# Designing an antibody against a STAS domain

The target was a STAS domain-containing protein from Actinomycetes, and the sequence used may be just one domain of it.

Target sequence: MSFAVTALPAIAGHRWVCVEGTVDASTAGDVRSVLDGALRPPTRRLTIDLSRARVTDPAGRRCLADMTARAEALGIETSVVDPGRSLPGHAVATPPEPAAASAELALA

The starting binder was an antibody Fv: VH: QVQLQQSGPELVRPGVSVKISCKGSGHTSDAEIIHWVRQSHVKSLEWIGVIDTEFGITNYNQRFKGKATMTVDKSSSTAYLELARLTSEDSAIYYCSRRETTLDEYTRYWGQGTTLTVSS VL: DIMLTQSPLSLPVSLGDQASISCRSSQGLLSSNGSYSLEWYLQKPGQSPKLLIYKASNRASGVPDRFSGSGSGTDFILKISRVEAEDLGVYYCFQSFGRQSTFGGGTKLEIK

Backbone model:
Amino acid sequence: MSFAVTALPAIAGHRWVCVEGTVDASTAGDVRSVLDGALRPPTRRLTIDLSRARVTDPAGRRCLADMTARAEALGIETSVVDPGRSLPGHAVATPPEPAAASAELALA
Amino acid sequence: QVQLQQSGPELVRPGVSVKISCKGSGHTSDAEIIHWVRQSHVKSLEWIGVIDTEFGITNYNQRFKGKATMTVDKSSSTAYLELARLTSEDSAIYYCSRRETTLDEYTRYWGQGTTLTVSS
Amino acid sequence: DIMLTQSPLSLPVSLGDQASISCRSSQGLLSSNGSYSLEWYLQKPGQSPKLLIYKASNRASGVPDRFSGSGSGTDFILKISRVEAEDLGVYYCFQSFGRQSTFGGGTKLEIK
């Protein structure tokens, strides 16, 4: 599995950051760099999507915890999509509705 | 030990600007967030704003936009608060505060305060 | 702005008493991550404020267990189970919900 981290454009002040692959000491810098850009105006709300990510060591967990704490201190409403519970003690956003996966026949 | 050393007291006339410094010592390897807060002799504490020292990203109290400017110098671990067009209402003690958060610990450090007196 | 109203303004106590200090917010402080963006500070005379409680109920590092925070929604309470001389000073609540943080007006804890 290749590693990727992508910040989507802000829509109505909401920015979505998607992480794919393993977050560890070797990839934490890339995550931090993307989140630096994601913390700037016009972002008022940040979602960090870990649904396709694994957070496998303390360095990865610390990176994400530090970045969420930084976002919150800047007044950015922050949530984390973490269905695998990689970040202990944090609120977990409800996973996306699976109805999108079955849409191939819904509107034809 | 994280310590925050602020610049000394200021006595100034109305209409001028002043720049207060807040220099950190100890470690600075984690993400660091500096809050600026003031306290007048009869009022509660007032939040001025917050700055991310790594990237210089700011969030100001709307009451202080145009009055306050927060900056950092990463090379010297020094944060600055500049206050413009001073009036007697700006006389207060100004504090910087820095939060350190680790997985094991939640701690906040404060500077000693900088007394600003604006008098005619 | 979110207003924080503290009561009482002054709380005279004897050493060893239990003390309770209230902070009422003009709106809810529950963040999307399930925590309350409410902190408590103590400022002793001639000193900078010191963090006691974060996220409404968690004690900061080095804060004695006689301090406890509670509350939900808009109503928050700081309790001191047995007041000691070192606890005297002014207590402030602080909210960091959204982009416009504010402090309460303060509650002075003092000897009768």

The site centred on a target helix bearing R70, A73 and L74, with D36 and L39 on another helix, loops around T43 and G75, and a strand at T78. The heavy chain covered the helices, while the light chain reached the loops and strand. Antibody residues are numbered sequentially along each chain.

All structures were predicted, and every verdict on binding was computed from them rather than measured. Each design was made from, and compared with, the best so far, called the baseline.

## 1. Heavy-chain I33R and L103V

Heavy-chain I33R with L103V was predicted to weaken binding. In CDR-H1, I33 had rested against target R70, A73 and L74, while L103 in CDR-H3 had touched target A65. The variant could not be placed reliably, so its contacts were unknown. An arginine may have been unwelcome beside a positive residue and a nonpolar patch. Neither swap was kept.

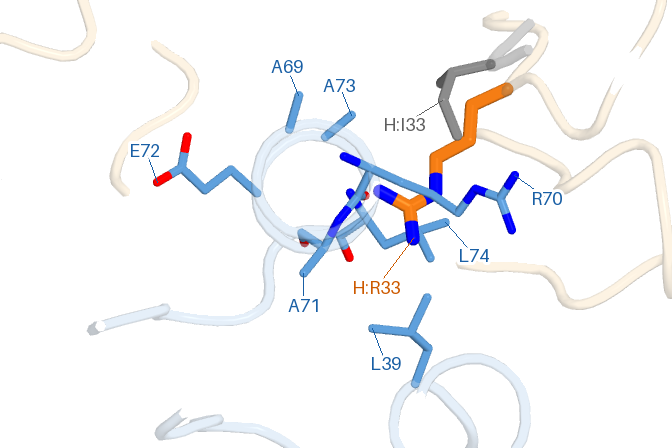
Heavy-chain I33R near target R70, A73 and L74, with the variant laid onto the earlier pose, the old side chain gray, the new one orange and target residues blue. Only one of the repeated predictions is pictured each time, with dashes for its possible hydrogen bonds; the description keeps to bonds found in a majority of the models.

## 2. Light-chain S32T and R99L

Computed binding went down with light-chain S32T and R99L. S32 in CDR-L1 had hydrogen-bonded to the backbone of target T78, and R99 in CDR-L3 to that of target T43. Leucine's side chain cannot make such a bond, and threonine adds a branch beside the hydroxyl. With no trustworthy pose, the cause stayed open, and the baseline stood.

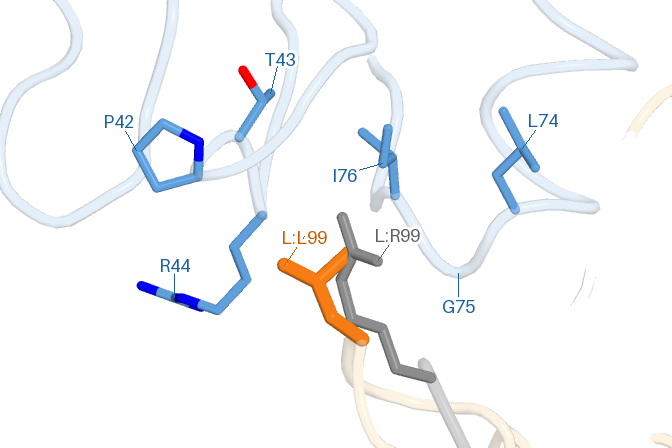
Light-chain R99L beside target T43, R44 and G75.

## 3. Heavy-chain V50I and D52N

The heavy-chain pair V50I and D52N gave a predicted loss. Both positions, in CDR-H2, had touched target L74, and D52 had formed a salt bridge with target R70. Asparagine keeps aspartate's shape but drops its charge, a plausible cost, although the variant's pose was too uncertain to confirm it. The pair was discarded.

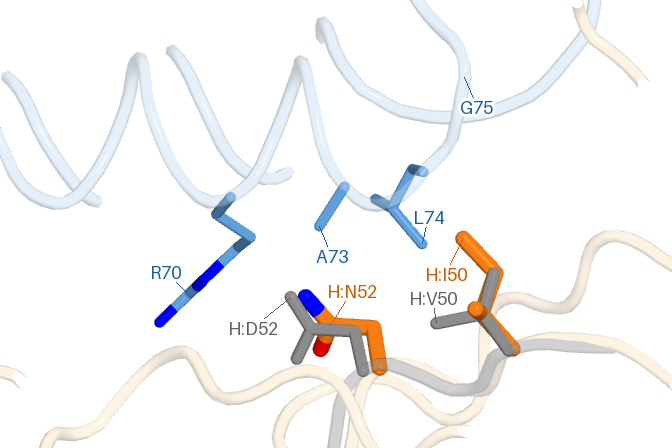
Heavy-chain D52N and V50I near target R70 and L74, with the variant laid onto the earlier pose.

## 4. Heavy-chain V50L and I57P

With heavy-chain V50L and I57P, the modelled interface deteriorated. V50 had met target L74, and I57, also in CDR-H2, had spanned target L39, R40 and L74. Proline restricts the backbone and offers less reach, so it may have disturbed this hydrophobic cover. No dependable pose emerged, and both swaps were dropped.

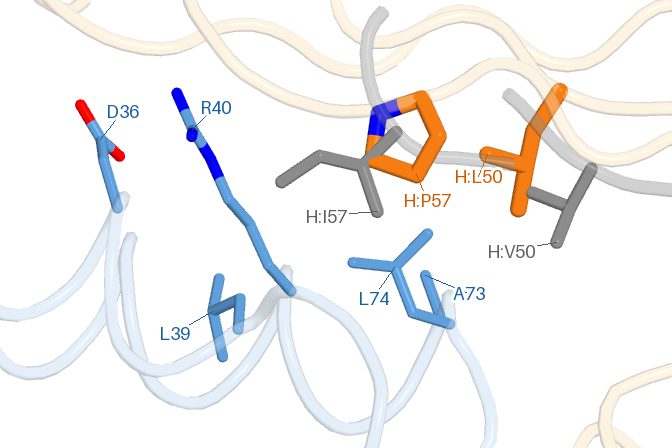
Heavy-chain I57P and V50L near target L39, R40 and L74.

## 5. Heavy-chain D52K and light-chain G34S

The modelled interaction got weaker with heavy-chain D52K and light-chain G34S. The first swap put a positive charge where an acid had paired with target R70. The second added a side chain to a CDR-L1 glycine that had only grazed target A91. Repulsion was a reasonable suspect, but the binding geometry was unresolved. The baseline was unchanged.

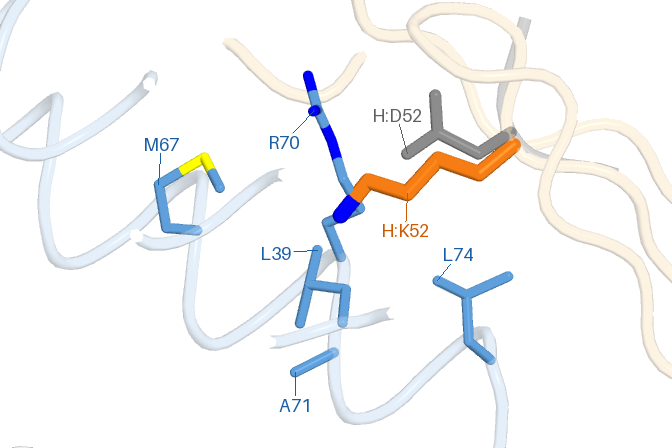
Heavy-chain D52K near target R70 and L74, with the variant laid onto the earlier pose.

## 6. Light-chain R99Y and S101M

Light-chain R99Y with S101M was predicted to strengthen binding greatly. Y99 gave up the arginine's hydrogen bond to target T43 and lay against target R44 and I76. Nearby in CDR-L3, M101 reached target L74, whereas serine had made no lasting contact. The pose shifted, and heavy-chain D52 lost its close packing against target R70.

The ring and the methionine probably buried more nonpolar surface, and removing a positive charge near target R44 may have helped. The swaps shared the credit, and this design became the baseline.

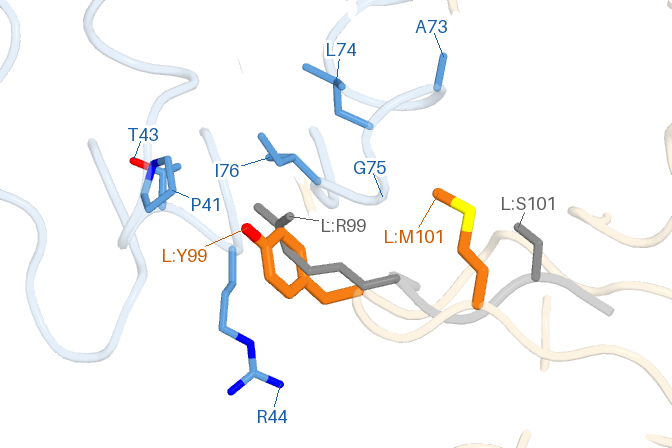
Light-chain R99Y and S101M near target R44, L74 and I76.

## 7. Heavy-chain F55Y and light-chain G98I

Heavy-chain F55Y and light-chain G98I brought a large predicted loss. In CDR-H2, F55 had contacted target D36 and R70, but tyrosine retained only D36. In CDR-L3, I98 merely brushed target G75 and E77, adding little to the glycine's faint contact. Light-chain Y99 gained a backbone hydrogen bond with target G75, while heavy-chain E54 lost its salt bridge to target R70. That looser hold on R70 may have mattered more. Neither swap was retained.

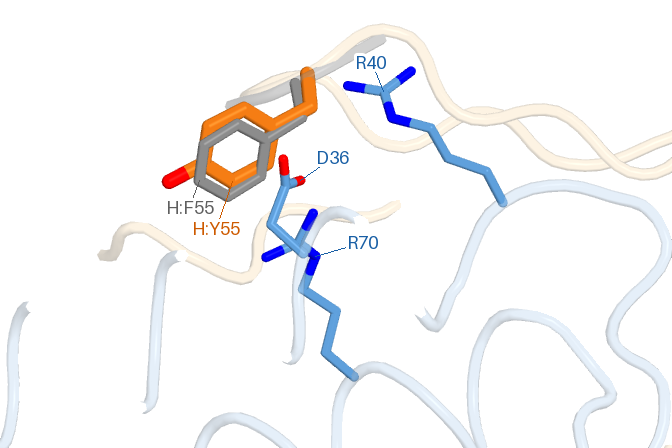
Heavy-chain F55Y beside target D36, R40 and R70.

## 8. Light-chain N33V and Y99R

Computed binding fell with light-chain N33V and the reversal Y99R. Valine, in CDR-L1, could not keep the asparagine's hydrogen bond to target E72. R99 recovered its bond to the target T43 backbone but lacked the tyrosine's contact with target I76. Heavy-chain D52 settled back against target R70, and light-chain M101 left target L74. This suggested that Y99 helped to seat M101, though N33V clouded the comparison. The baseline stayed.

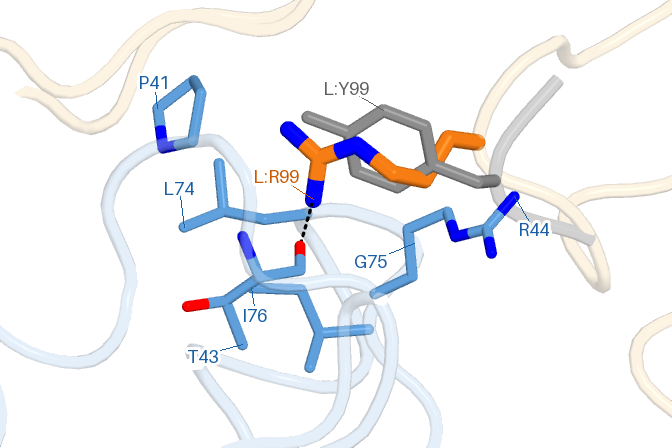
Light-chain Y99R near target T43, R44, G75 and I76.

## 9. Heavy-chain V50I and E54G

The modelled interface deteriorated sharply with heavy-chain V50I and E54G. Isoleucine touched target L74 just as valine had. Glycine, however, lost both the packing and the salt bridge that the CDR-H2 glutamate had made with target R70. The missing acid was the likelier cause, although V50I was not tested alone. Both swaps were set aside.

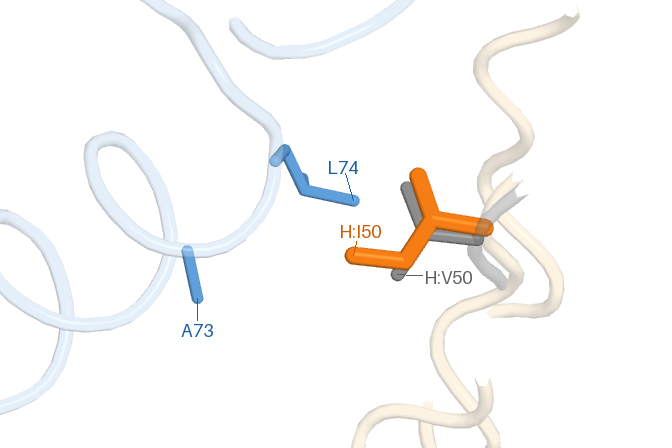
Heavy-chain V50I beside target A73 and L74.

## 10. Heavy-chain T101Y and light-chain G98L

Heavy-chain T101Y with light-chain G98L was predicted to weaken binding substantially. In CDR-H3, tyrosine extended the threonine's contact with target R70 to A69 and A73. L98 reached target R45, light-chain S32 gained hydrogen bonds to target E77, and light-chain Y99 gained one to target G75. These added contacts did not explain the loss. As in design 7, light-chain G98 had been replaced, hinting that its small size or flexibility mattered. The baseline was kept.

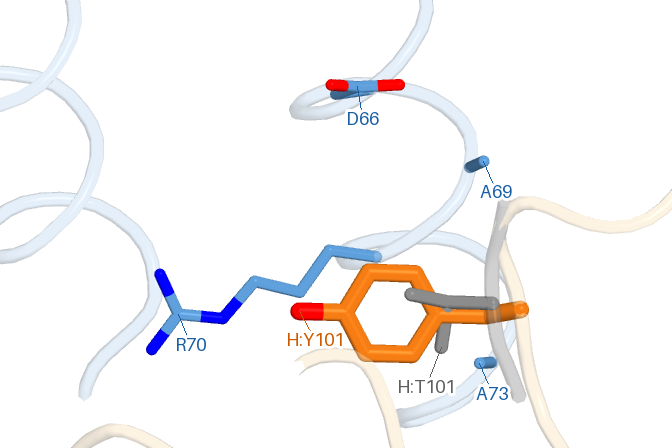
Heavy-chain T101Y near target A69, R70 and A73, with the old binder laid onto the new pose.

## 11. Heavy-chain I33L and light-chain S32L

Computed binding dropped steeply with heavy-chain I33L and light-chain S32L. L33 still touched target A73 and L74, while L32 traded the serine's hydrogen bond to target T78 for contact with target S79. Elsewhere, heavy-chain E54 lost its packing and salt bridge with target R70, and heavy-chain I57 came away from target L74. The harm therefore seemed to lie in a displaced CDR-H2, which either swap might have caused. Neither was carried forward.

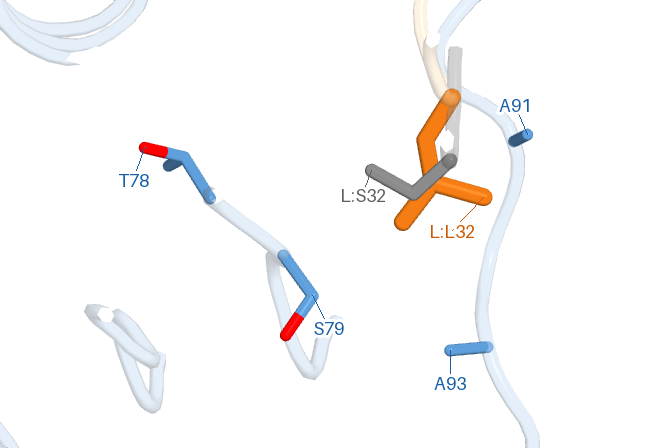
Light-chain S32L beside target T78 and S79.

## 12. Heavy-chain F55Y and light-chain M101D

Combining heavy-chain F55Y with light-chain M101D made the modelled interaction much weaker. F55 had lain against target D36 and R70, and M101 against target L74. The variant had no credible pose, but both swaps added polarity, and burying an aspartate against leucine would be costly. The baseline remained in place.

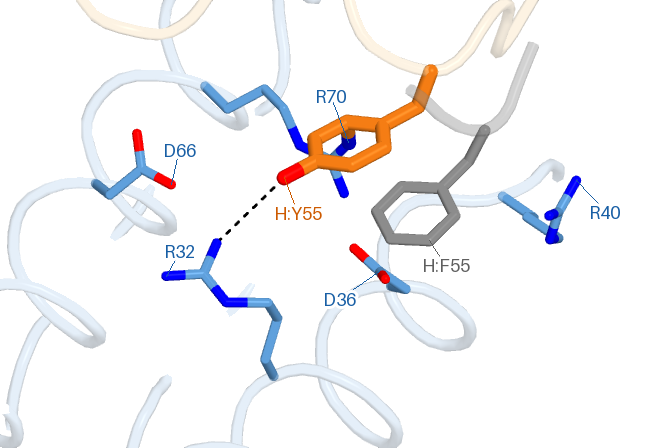
Heavy-chain F55Y near target D36, R40 and R70.

## 13. Heavy-chain I33V and T101I

Heavy-chain I33V with T101I gave a predicted gain. The smaller V33 kept contact with target A73 but let go of L74. I101 covered target A69, R70 and A73, where threonine had met only R70, and heavy-chain F55 gained contact with target M67.

Isoleucine plausibly suited the two alanines and the aliphatic stem of the arginine. Yet tyrosine had reached the same residues in design 10, so a more compact shape or the accompanying swap must also be considered. Both swaps entered the baseline.

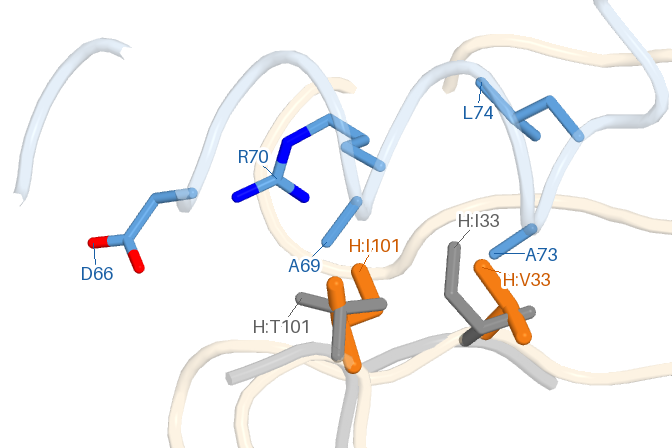
Heavy-chain T101I and I33V near target A69, R70, A73 and L74.

## 14. Heavy-chain F55L and light-chain N33S

Heavy-chain F55L and light-chain N33S left computed binding about the same. F55 had touched target D36, M67 and R70, with a backbone hydrogen bond to target R40, whereas leucine retained only D36. Light-chain N33 had by now only skimmed target E72, and serine did likewise. The lost contacts cost surprisingly little, suggesting that the aromatic ring was dispensable. The baseline was not replaced.

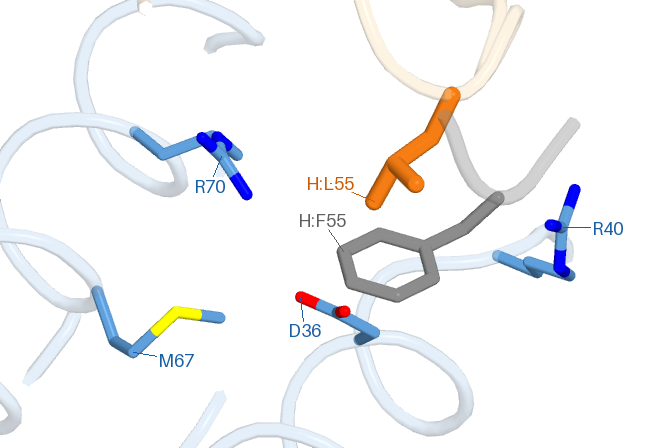
Heavy-chain F55L near target D36, R40, M67 and R70.

## 15. Heavy-chain F55Y and light-chain Y99E

A large predicted loss followed heavy-chain F55Y and light-chain Y99E. Y55 kept the packing against target D36, M67 and R70 but not the backbone bond to R40. E99 formed a salt bridge with target R44 and lost target I76, while heavy-chain E54 again lost its bridge to target R70. The new charge pair apparently could not compensate. F55Y had now accompanied large losses with three different partners, casting suspicion on its hydroxyl. Both swaps were dropped.

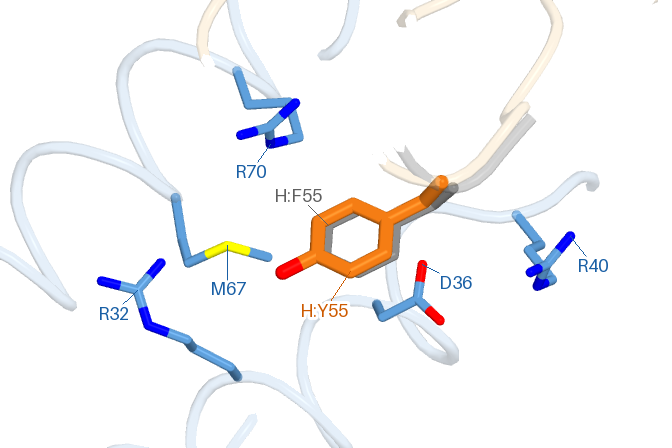
Heavy-chain F55Y beside target D36, R40, M67 and R70.

## 16. Heavy-chain F55L and T102Y

The modelled interface was essentially as good with heavy-chain F55L and T102Y as without them. L55 touched target D36 and R70 but lost M67 and the bond to R40. In CDR-H3, T102 had made no persistent contact, whereas tyrosine lay against target D66 and A69 and hydrogen-bonded to R70. Light-chain Y99 also gained a backbone bond with target G75. Since F55L had appeared in another neutral design, these additions were probably worth little. The baseline held.

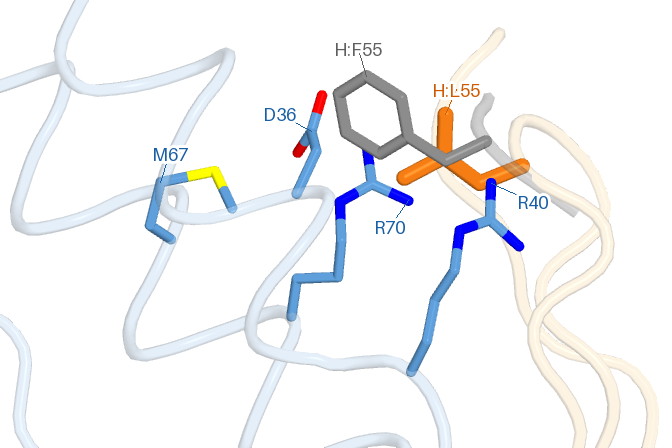
Heavy-chain F55L among target D36, R40, M67 and R70.

## 17. Light-chain S32M and N33S

Predicted binding hardly moved with light-chain S32M and N33S. Methionine exchanged the serine's hydrogen bond to target T78 for contact with target S79, and position 33 stayed at the fringe of target E72. Leucine had made the same exchange in design 11, so losing that bond was unlikely to explain the earlier drop by itself. Neither swap was adopted.

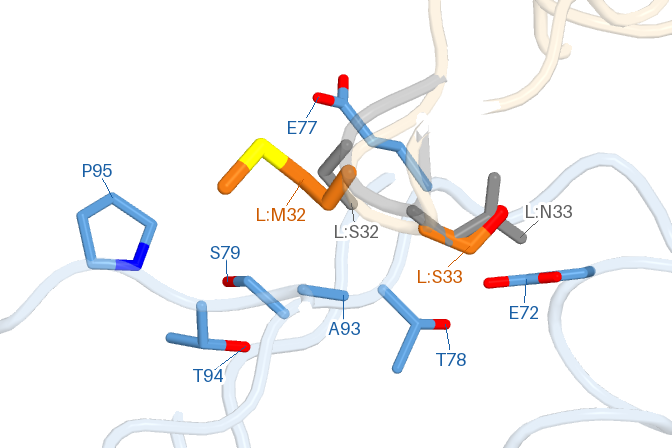
Light-chain S32M and N33S near target E72, T78 and S79.

## What this target wants from a binder

The best design was design 13, carrying heavy-chain I33V and T101I with light-chain R99Y and S101M. Its computed binding was far stronger than that of the start, and its predicted interface was moderately confident.

Final sequences: VH: QVQLQQSGPELVRPGVSVKISCKGSGHTSDAEVIHWVRQSHVKSLEWIGVIDTEFGITNYNQRFKGKATMTVDKSSSTAYLELARLTSEDSAIYYCSRREITLDEYTRYWGQGTTLTVSS VL: DIMLTQSPLSLPVSLGDQASISCRSSQGLLSSNGSYSLEWYLQKPGQSPKLLIYKASNRASGVPDRFSGSGSGTDFILKISRVEAEDLGVYYCFQSFGYQMTFGGGTKLEIK

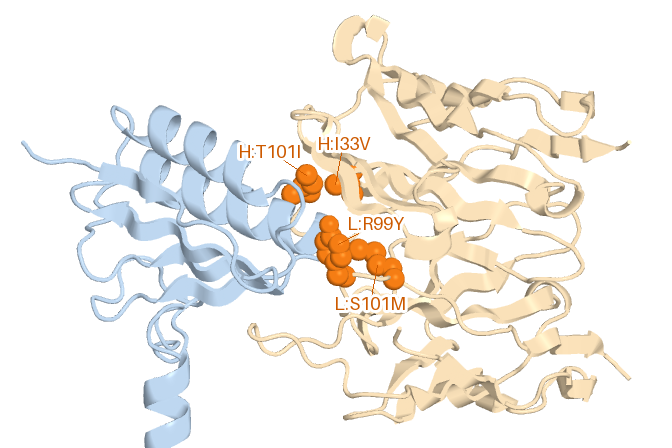
The whole final complex, with the target pale blue, the binder pale orange and side chains that differ from the start as orange spheres.

The predictions favored acids at heavy-chain 52 and 54 to pair with target R70. Every design seen to lose the E54 bridge suffered a large predicted loss. Around those charges, they favored compact hydrophobic side chains: heavy-chain V33 and I101 over the target's helical alanines, and V50 and I57 against target L74, whose backbone also hydrogen-bonded to heavy-chain N59. Heavy-chain 55 accepted phenylalanine or leucine.

On the light chain, the predictions favored tyrosine at 99, against target R44 and I76, together with methionine at 101, although the methionine's contact with target L74 was not a steady feature of the final model. Light-chain 32 and 33 tolerated methionine and serine, respectively.

The predictions argued against positive charges near target R70, tyrosine at heavy-chain 55, proline at heavy-chain 57, bulk at light-chain 98 and charge at light-chain 99 or 101. All swaps came in pairs, so these preferences remained inferences. Extra contacts alone did not ensure a predicted gain, and the designs that advanced added nonpolar cover while preserving the charge pairing with target R70.